# Nanobody mutations against a GH16 domain-containing protein

An arginine stands out in this binding site. It sits on a target loop just two positions from an aspartate, presenting a binder with opposite charges almost side by side. The target is a GH16 domain-containing protein from Actinomycetota, and the binder is a nanobody (VHH).

Target sequence, possibly a single domain: MATATIHDDFDGGELDPTSWVDHYLPQWTTPERSAARYDWPSDGIRLRIDADQPGWREADGPMRVSNLQTGTFSGPADSTRGTHRHRLDGLRVVTPQPTRRLWTPTAGEVTVRVSASADPTVMVGIWLVGFEASGPEDSGELCIAELFGDKVGASTSIVRVGIKAHHDPRLVDEIRDIPLAIDATQPHSYGVRWSSDVTEFSVDGVVVMTSGQRVSYEQQLMIDLFEFPSSSVRAPANYPKSARIHSVRATSAT

Starting nanobody: EVQLVESGGGLVQAGGSLGLSCSASGLDFEFYIMGWYRQAPGKQREFVARINVVGETDYADTVKGRFTISRDNAKNTVYLQMNSLKPEDTAVYYCSSDLGFRLEYWGQGTLVTVSS

Folding the sequences together gives this model.
Amino acid sequence: MATATIHDDFDGGELDPTSWVDHYLPQWTTPERSAARYDWPSDGIRLRIDADQPGWREADGPMRVSNLQTGTFSGPADSTRGTHRHRLDGLRVVTPQPTRRLWTPTAGEVTVRVSASADPTVMVGIWLVGFEASGPEDSGELCIAELFGDKVGASTSIVRVGIKAHHDPRLVDEIRDIPLAIDATQPHSYGVRWSSDVTEFSVDGVVVMTSGQRVSYEQQLMIDLFEFPSSSVRAPANYPKSARIHSVRATSAT
Amino acid sequence: EVQLVESGGGLVQAGGSLGLSCSASGLDFEFYIMGWYRQAPGKQREFVARINVVGETDYADTVKGRFTISRDNAKNTVYLQMNSLKPEDTAVYYCSSDLGFRLEYWGQGTLVTVSS
């Protein structure tokens, strides 16, 4: 289905392969290191970091990721072309990926309903990242939400939103940390609408940031749970670390 | 509070050498990719060198063979040894730290001036 829409409540007990790749940027590392860990509670999909999960790349230390994304692209092994090459001098293709455009529009609207984690070592990310198949400068990111566990609380949660230029010289970083009177560990909706004229970021249907900067090239959706290294002991009793994705609604403006 | 403090900048003659260091506090240093960037007057900040958590290094083409980055995790310190300096190496040099693409910290910078 090469349609302009994702409507996924994660209620079928398995991922829809026409919408989702369950690896984090698999071209840059091995399949074992990029594979997501997840299971199926009654209210959606639960992304996990397990105690035995490998780090994403040895060069990045013990950082671990469980991710869903709506496309893949890379050049051949050992080349430097691939989606979200966020370290120009550190990323070469390990596992070549075919070009897969499951949902990669140039404009549209996304809403993701998520329950984040208050674990201080983790972050839930919801991003649109430049697909880069047409060129490495098409790398700009719309950060729909970054929810850091040490910034999430019962009365107030900080939601990071905005635009990251990465390697797009036409953009400038425009990132906001927005304190909201919400408990982000409970279900909330995080969204973006972007067009040739305006980009609007929203939480629970309320616009929290507007930008006149434009991202006018293919973007892929990524929803992830990151665990960052820390000096805290990584005791097995602290695992799994998790977050829940309850639903995704995504439409392209063809 | 994370702090990165550079030192070792100064005035040096072309062809000379200078060593920079950056002390880090408030972070678990061994888990961070550490780097050096520089900014010449009127120019954008540019990448110079990086060292990852397993000690692998990478350099901008303009400094390869002349500059060496190293780290001492016991001292929470990253170093930049700059040899065969040229006037175009004149810049403010910034220490950086990076934990997995989403957490970045920067120092205040140290000025290096290379006179001809």

Numbering is sequential along each chain and follows no antibody scheme. All structures and binding effects here are computed, not measured, and may be mistaken.

## Round 1: p.Phe101Gly

Predicted binding after p.Phe101Gly is stronger. In the binder's CDR3, Phe101 lies against target Trp56, Asp60, Met63, His86, Arg87 and Phe226, whereas glycine only grazes His86. Binder Arg102 gains contact with target Phe226, while binder Asp98 loses its salt bridge to target Arg87.

The lost contacts do not explain the gain; perhaps the ring is crowded, or glycine lets the loop settle. The mutation is kept.

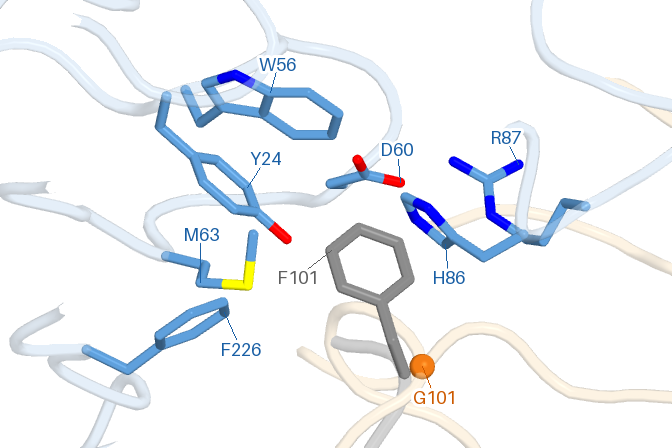
Binder p.Phe101Gly near target Trp56, His86, Arg87 and Phe226, with the old side chain gray, the new one orange and target residues blue. These views use one predicted model apiece and draw its polar contacts as dashes; the text follows the consensus of the predictions, so the two can differ.

## Round 2: p.Ile33Lys

The takeaway for p.Ile33Lys is that predicted binding holds about steady. This CDR1 position trades packing on target Arg87 for salt bridges to target Asp60 and Asp89. The cost of stripping water from those charges may offset their attraction. Ile33 stays.

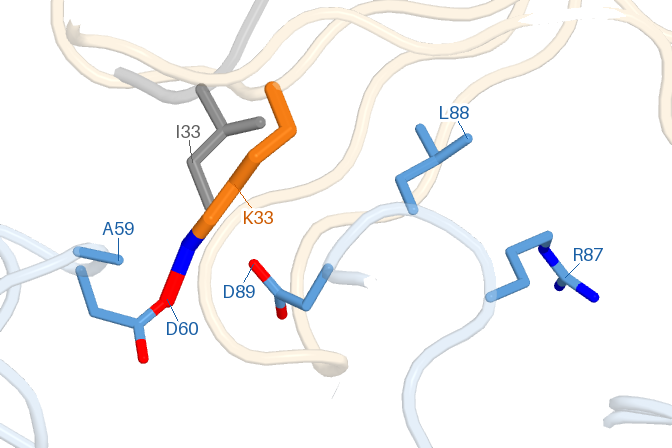
Binder p.Ile33Lys with target Asp60, Arg87 and Asp89.

## Round 3: p.Arg102Asn

Logged against the best design so far, p.Arg102Asn is predicted to be worse. Arg102 in CDR3 forms salt bridges with target Glu141 and Glu146, hydrogen-bonds to His84 and rests on Met123, Trp127, Phe226 and Phe228. Asparagine manages a hydrogen bond to Glu146 and contact with Met123 and Phe228.

A long, positive side chain appears to suit this acidic, aromatic pocket, even with target Lys164 nearby. Arg102 stays.

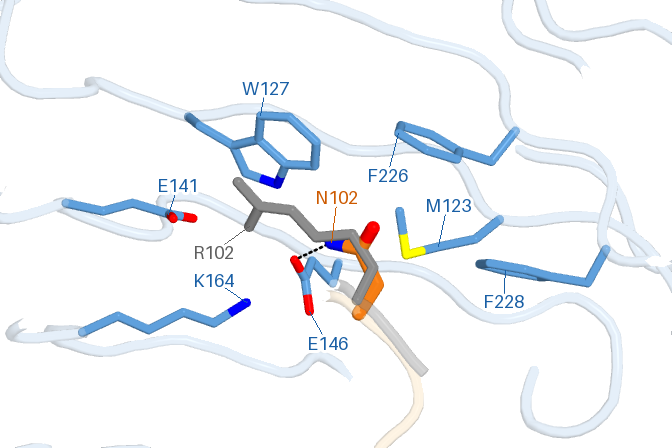
Binder p.Arg102Asn with target Met123, Trp127, Glu141 and Glu146.

## Round 4: p.Phe31Met and p.Arg102His

Here p.Phe31Met with p.Arg102His lowers predicted binding sharply. In CDR1, Met31 retains phenylalanine's contacts with target Pro62 and Pro229 but loses Ser230. His102 touches target Trp127 and Phe226 and makes neither glutamate salt bridge.

Losing the arginine probably contributes, given round 3, but the two effects cannot be separated. Neither mutation is kept.

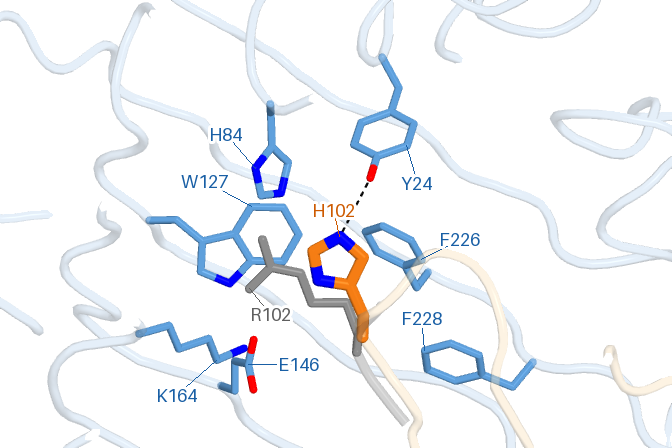
Binder p.Arg102His with target Trp127, Glu146 and Phe226.

## Round 5: p.Val53His

The p.Val53His variant looks like neither a better nor a worse predicted binder than the best design so far. Val53 in CDR2 lies along target Ala59, Asp60 and Gly61, while histidine touches only Gly61. These loop contacts seem to count for little. Val53 stays.

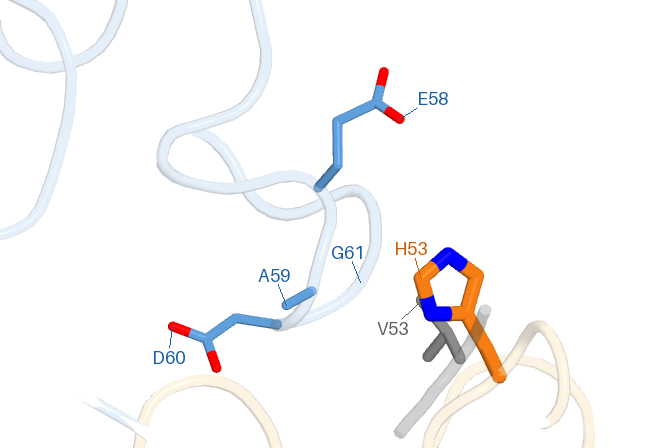
Binder p.Val53His beside target Ala59, Asp60 and Gly61.

## Round 6: p.Arg50Ile

The p.Arg50Ile mutation strengthens predicted binding to the target. Arg50 in CDR2 presses against target Arg87, another positive residue. Isoleucine instead rests on target Leu88 and Asp89. Binder Ile33 also switches from Arg87 to Asp89, and binder Asn52 gains a hydrogen bond to that aspartate.

Removing a like charge and offering Leu88 a hydrophobic partner plausibly improves the fit along this loop. The mutation is carried forward.

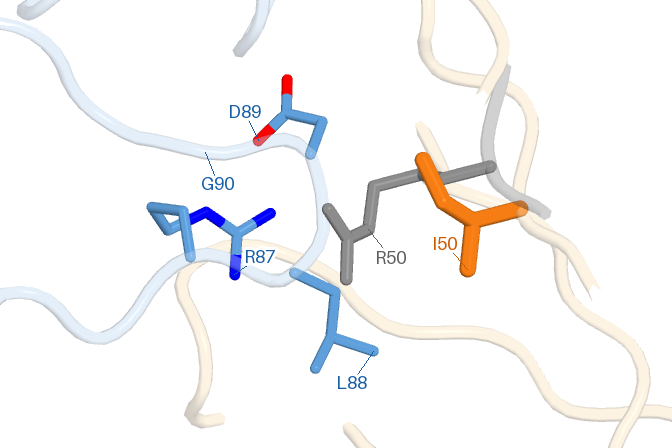
Binder p.Arg50Ile with target Arg87, Leu88 and Asp89.

## Round 7: p.Ile33Tyr

Binding after p.Ile33Tyr is predicted to be weaker. Tyrosine gives up isoleucine's contact with target Asp89, hydrogen-bonding to target Arg57 and lying against Ala59, Asp60 and Arg87. Binder Asn52 also loses its hold on Asp89. The ring may disturb an arrangement worth more than its new contacts. Ile33 stays.

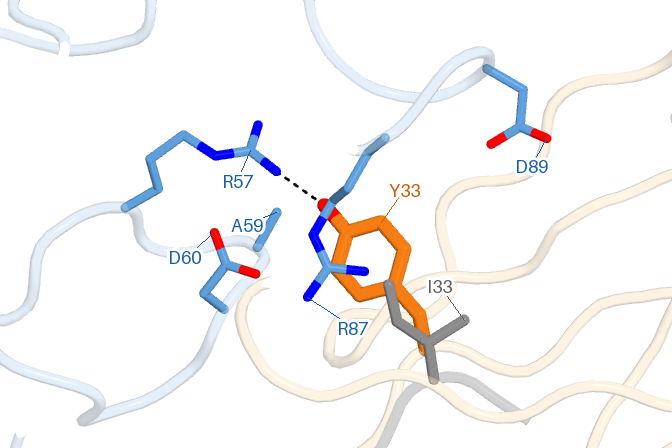
Binder p.Ile33Tyr with target Arg57, Asp60, Arg87 and Asp89.

## Round 8: p.Ile33Val

For p.Ile33Val, the takeaway is that predicted binding deteriorates. One carbon smaller, valine only brushes target Ala59, Asp60, Arg87 and Asp89, and the bond from binder Asn52 to Asp89 again disappears.

Tyrosine and valine both lose close contact with Asp89, whereas the tolerated lysine, tried on an earlier design, reaches it. That suggests fit against Asp89 matters at this position. Ile33 is retained.

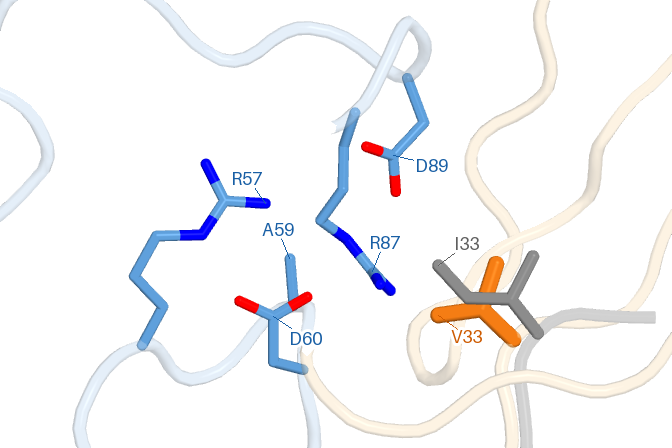
Binder p.Ile33Val with target Ala59, Asp60, Arg87 and Asp89.

## Round 9: p.Asp28His and p.Asn52Thr

The entry for p.Asp28His with p.Asn52Thr reads far worse in predicted binding than the best design so far. Asp28 in CDR1 touches target Ser230 and hydrogen-bonds to both the side chain and backbone of Ser231. Histidine reaches only Ser230, bonding to its backbone. In CDR2, Thr52 touches target Ala59 and lacks asparagine's hydrogen bond to Asp89.

The whole binder shifts, perhaps because two polar anchors change at once, though neither mutation is tested alone. Both are discarded.

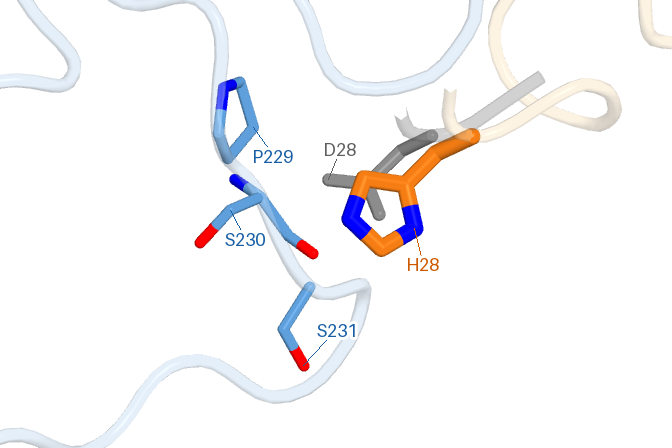
Binder p.Asp28His with target Pro229, Ser230 and Ser231.

## Round 10: p.Val53Tyr

Here p.Val53Tyr keeps predicted binding roughly steady. The binder exchanges valine's contact with target Ala59 for tyrosine's with Gly61. As with histidine, a ring brings no clear benefit or penalty, suggesting a permissive position. Val53 stays.

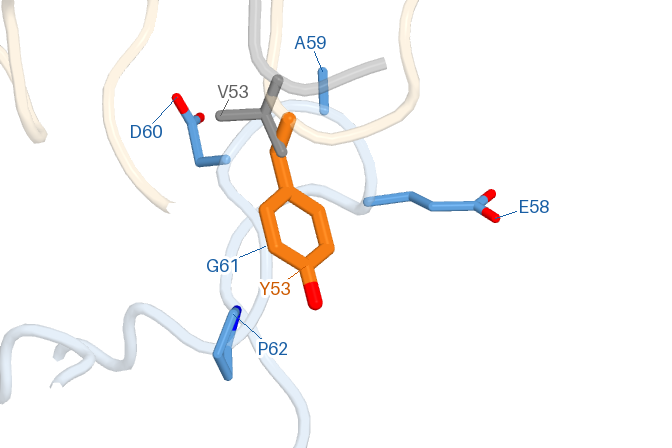
Binder p.Val53Tyr beside target Ala59, Gly61 and Pro62.

## Round 11: p.Val54Leu and p.Leu99Arg

The variant with p.Val54Leu and p.Leu99Arg looks like a better predicted binder than the best design so far. In CDR2, Leu54 keeps valine's contact with target Glu58 and adds Ala59. In CDR3, Arg99 still lies against target Phe228 but replaces leucine's packing on Pro229 with a hydrogen bond to its backbone. Binder Phe31 trades target Pro229 and Ser230 for Ser231.

The added reach, the new bond or both could account for the gain. The two mutations go forward together.

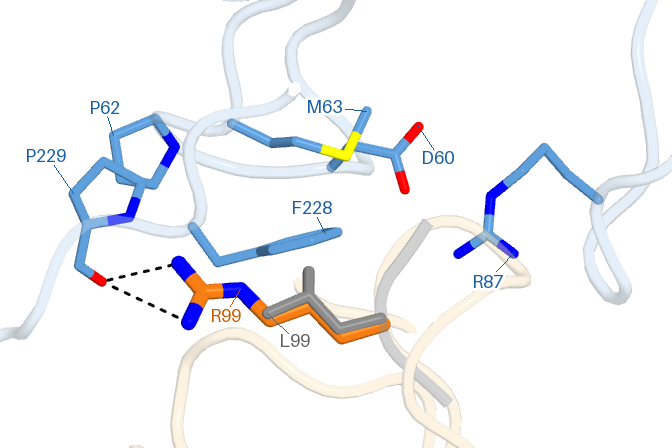
Binder p.Leu99Arg with target Phe228 and Pro229.

## Round 12: p.Asp98Glu

The p.Asp98Glu mutation greatly weakens predicted binding. Asp98 in CDR3 now forms a salt bridge with target Arg87 and touches Leu88. The glutamate variant cannot be placed reliably on the target, so its contacts are unknown.

The charge is unchanged, which points to side-chain length or loop shape as the likely problem. Asp98 stays.

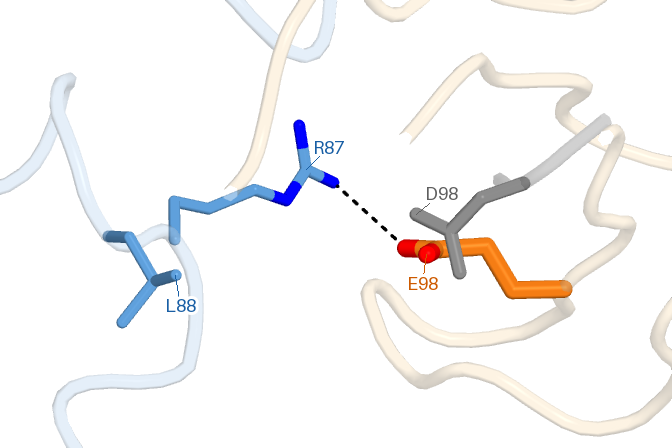
Binder p.Asp98Glu with target Arg87 and Leu88.

## Round 13: p.Leu103Phe

Predicted binding after p.Leu103Phe is weaker. Both side chains at this CDR3 position lie against target Phe148 and Phe228, so local contacts do not explain the drop. Elsewhere, binder Asp28 loses packing on target Ser230 and Ser231, and binder Ile33 loses Asp89. The larger ring may nudge the binder out of its best fit. Leu103 stays.

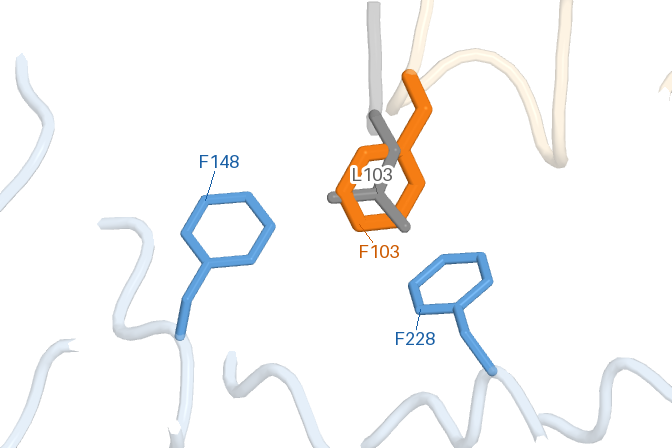
Binder p.Leu103Phe with target Phe148 and Phe228.

## Round 14: p.Leu54Gly and p.Asp98Gln

The takeaway for p.Leu54Gly with p.Asp98Gln is that predicted binding deteriorates severely, leaving no trustworthy model of the complex. Glycine removes the side chain that covers target Glu58 and Ala59. Glutamine removes the charge that pairs with target Arg87 and, like glutamate, lengthens position 98.

Round 12 makes position 98 a suspect, but the loss cannot be assigned to either mutation. Neither is kept.

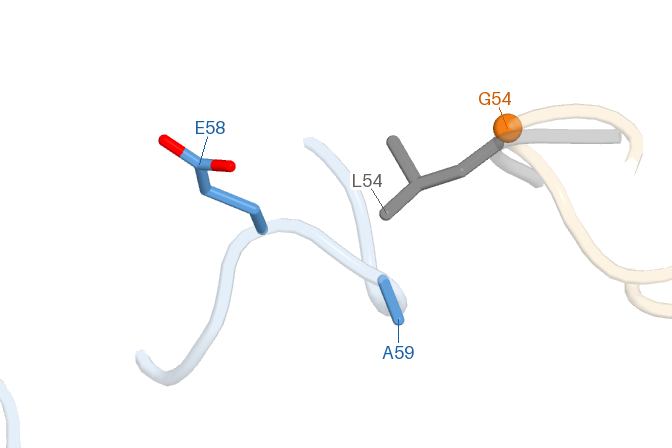
Binder p.Leu54Gly, overlaid on the earlier design's pose, with target Glu58 and Ala59.

## The final design

The best design overall comes from round 11 and carries p.Arg50Ile, p.Val54Leu, p.Leu99Arg and p.Phe101Gly. It is predicted to bind far better than the starting nanobody, with a confidently modelled interface.

Final nanobody: EVQLVESGGGLVQAGGSLGLSCSASGLDFEFYIMGWYRQAPGKQREFVAIINVLGETDYADTVKGRFTISRDNAKNTVYLQMNSLKPEDTAVYYCSSDRGGRLEYWGQGTLVTVSS

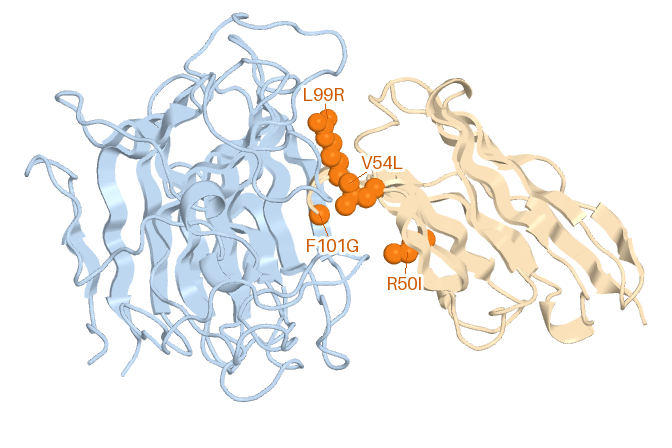
The whole final complex, with the target pale blue, the binder pale orange and the side chains that differ from the start as orange spheres.

## What this target wants

The predictions favor a long, positive side chain at binder position 102, where arginine pairs with target Glu141 and Glu146 beside Trp127. Next to it they favor glycine over phenylalanine at 101, whose backbone hydrogen-bonds to target Lys164 in the final model, and leucine over phenylalanine at 103.

Along the target loop from Arg87 to Asp89, they favor a short acid at binder position 98 and isoleucines at 33 and 50, with Asn52 hydrogen-bonding to Asp89. Binder Asp28 and Phe31 meet target Ser231, although their individual worth is untested. Leu54 and Arg99 are favored as a pair, while position 53 tolerates valine, histidine or tyrosine.

In the binder, the predictions argue against lengthening Asp98, replacing Arg102 with a shorter, uncharged residue, placing arginine at 50, or putting tyrosine or valine at 33. Throughout, fit appears to matter more than the number of contacts.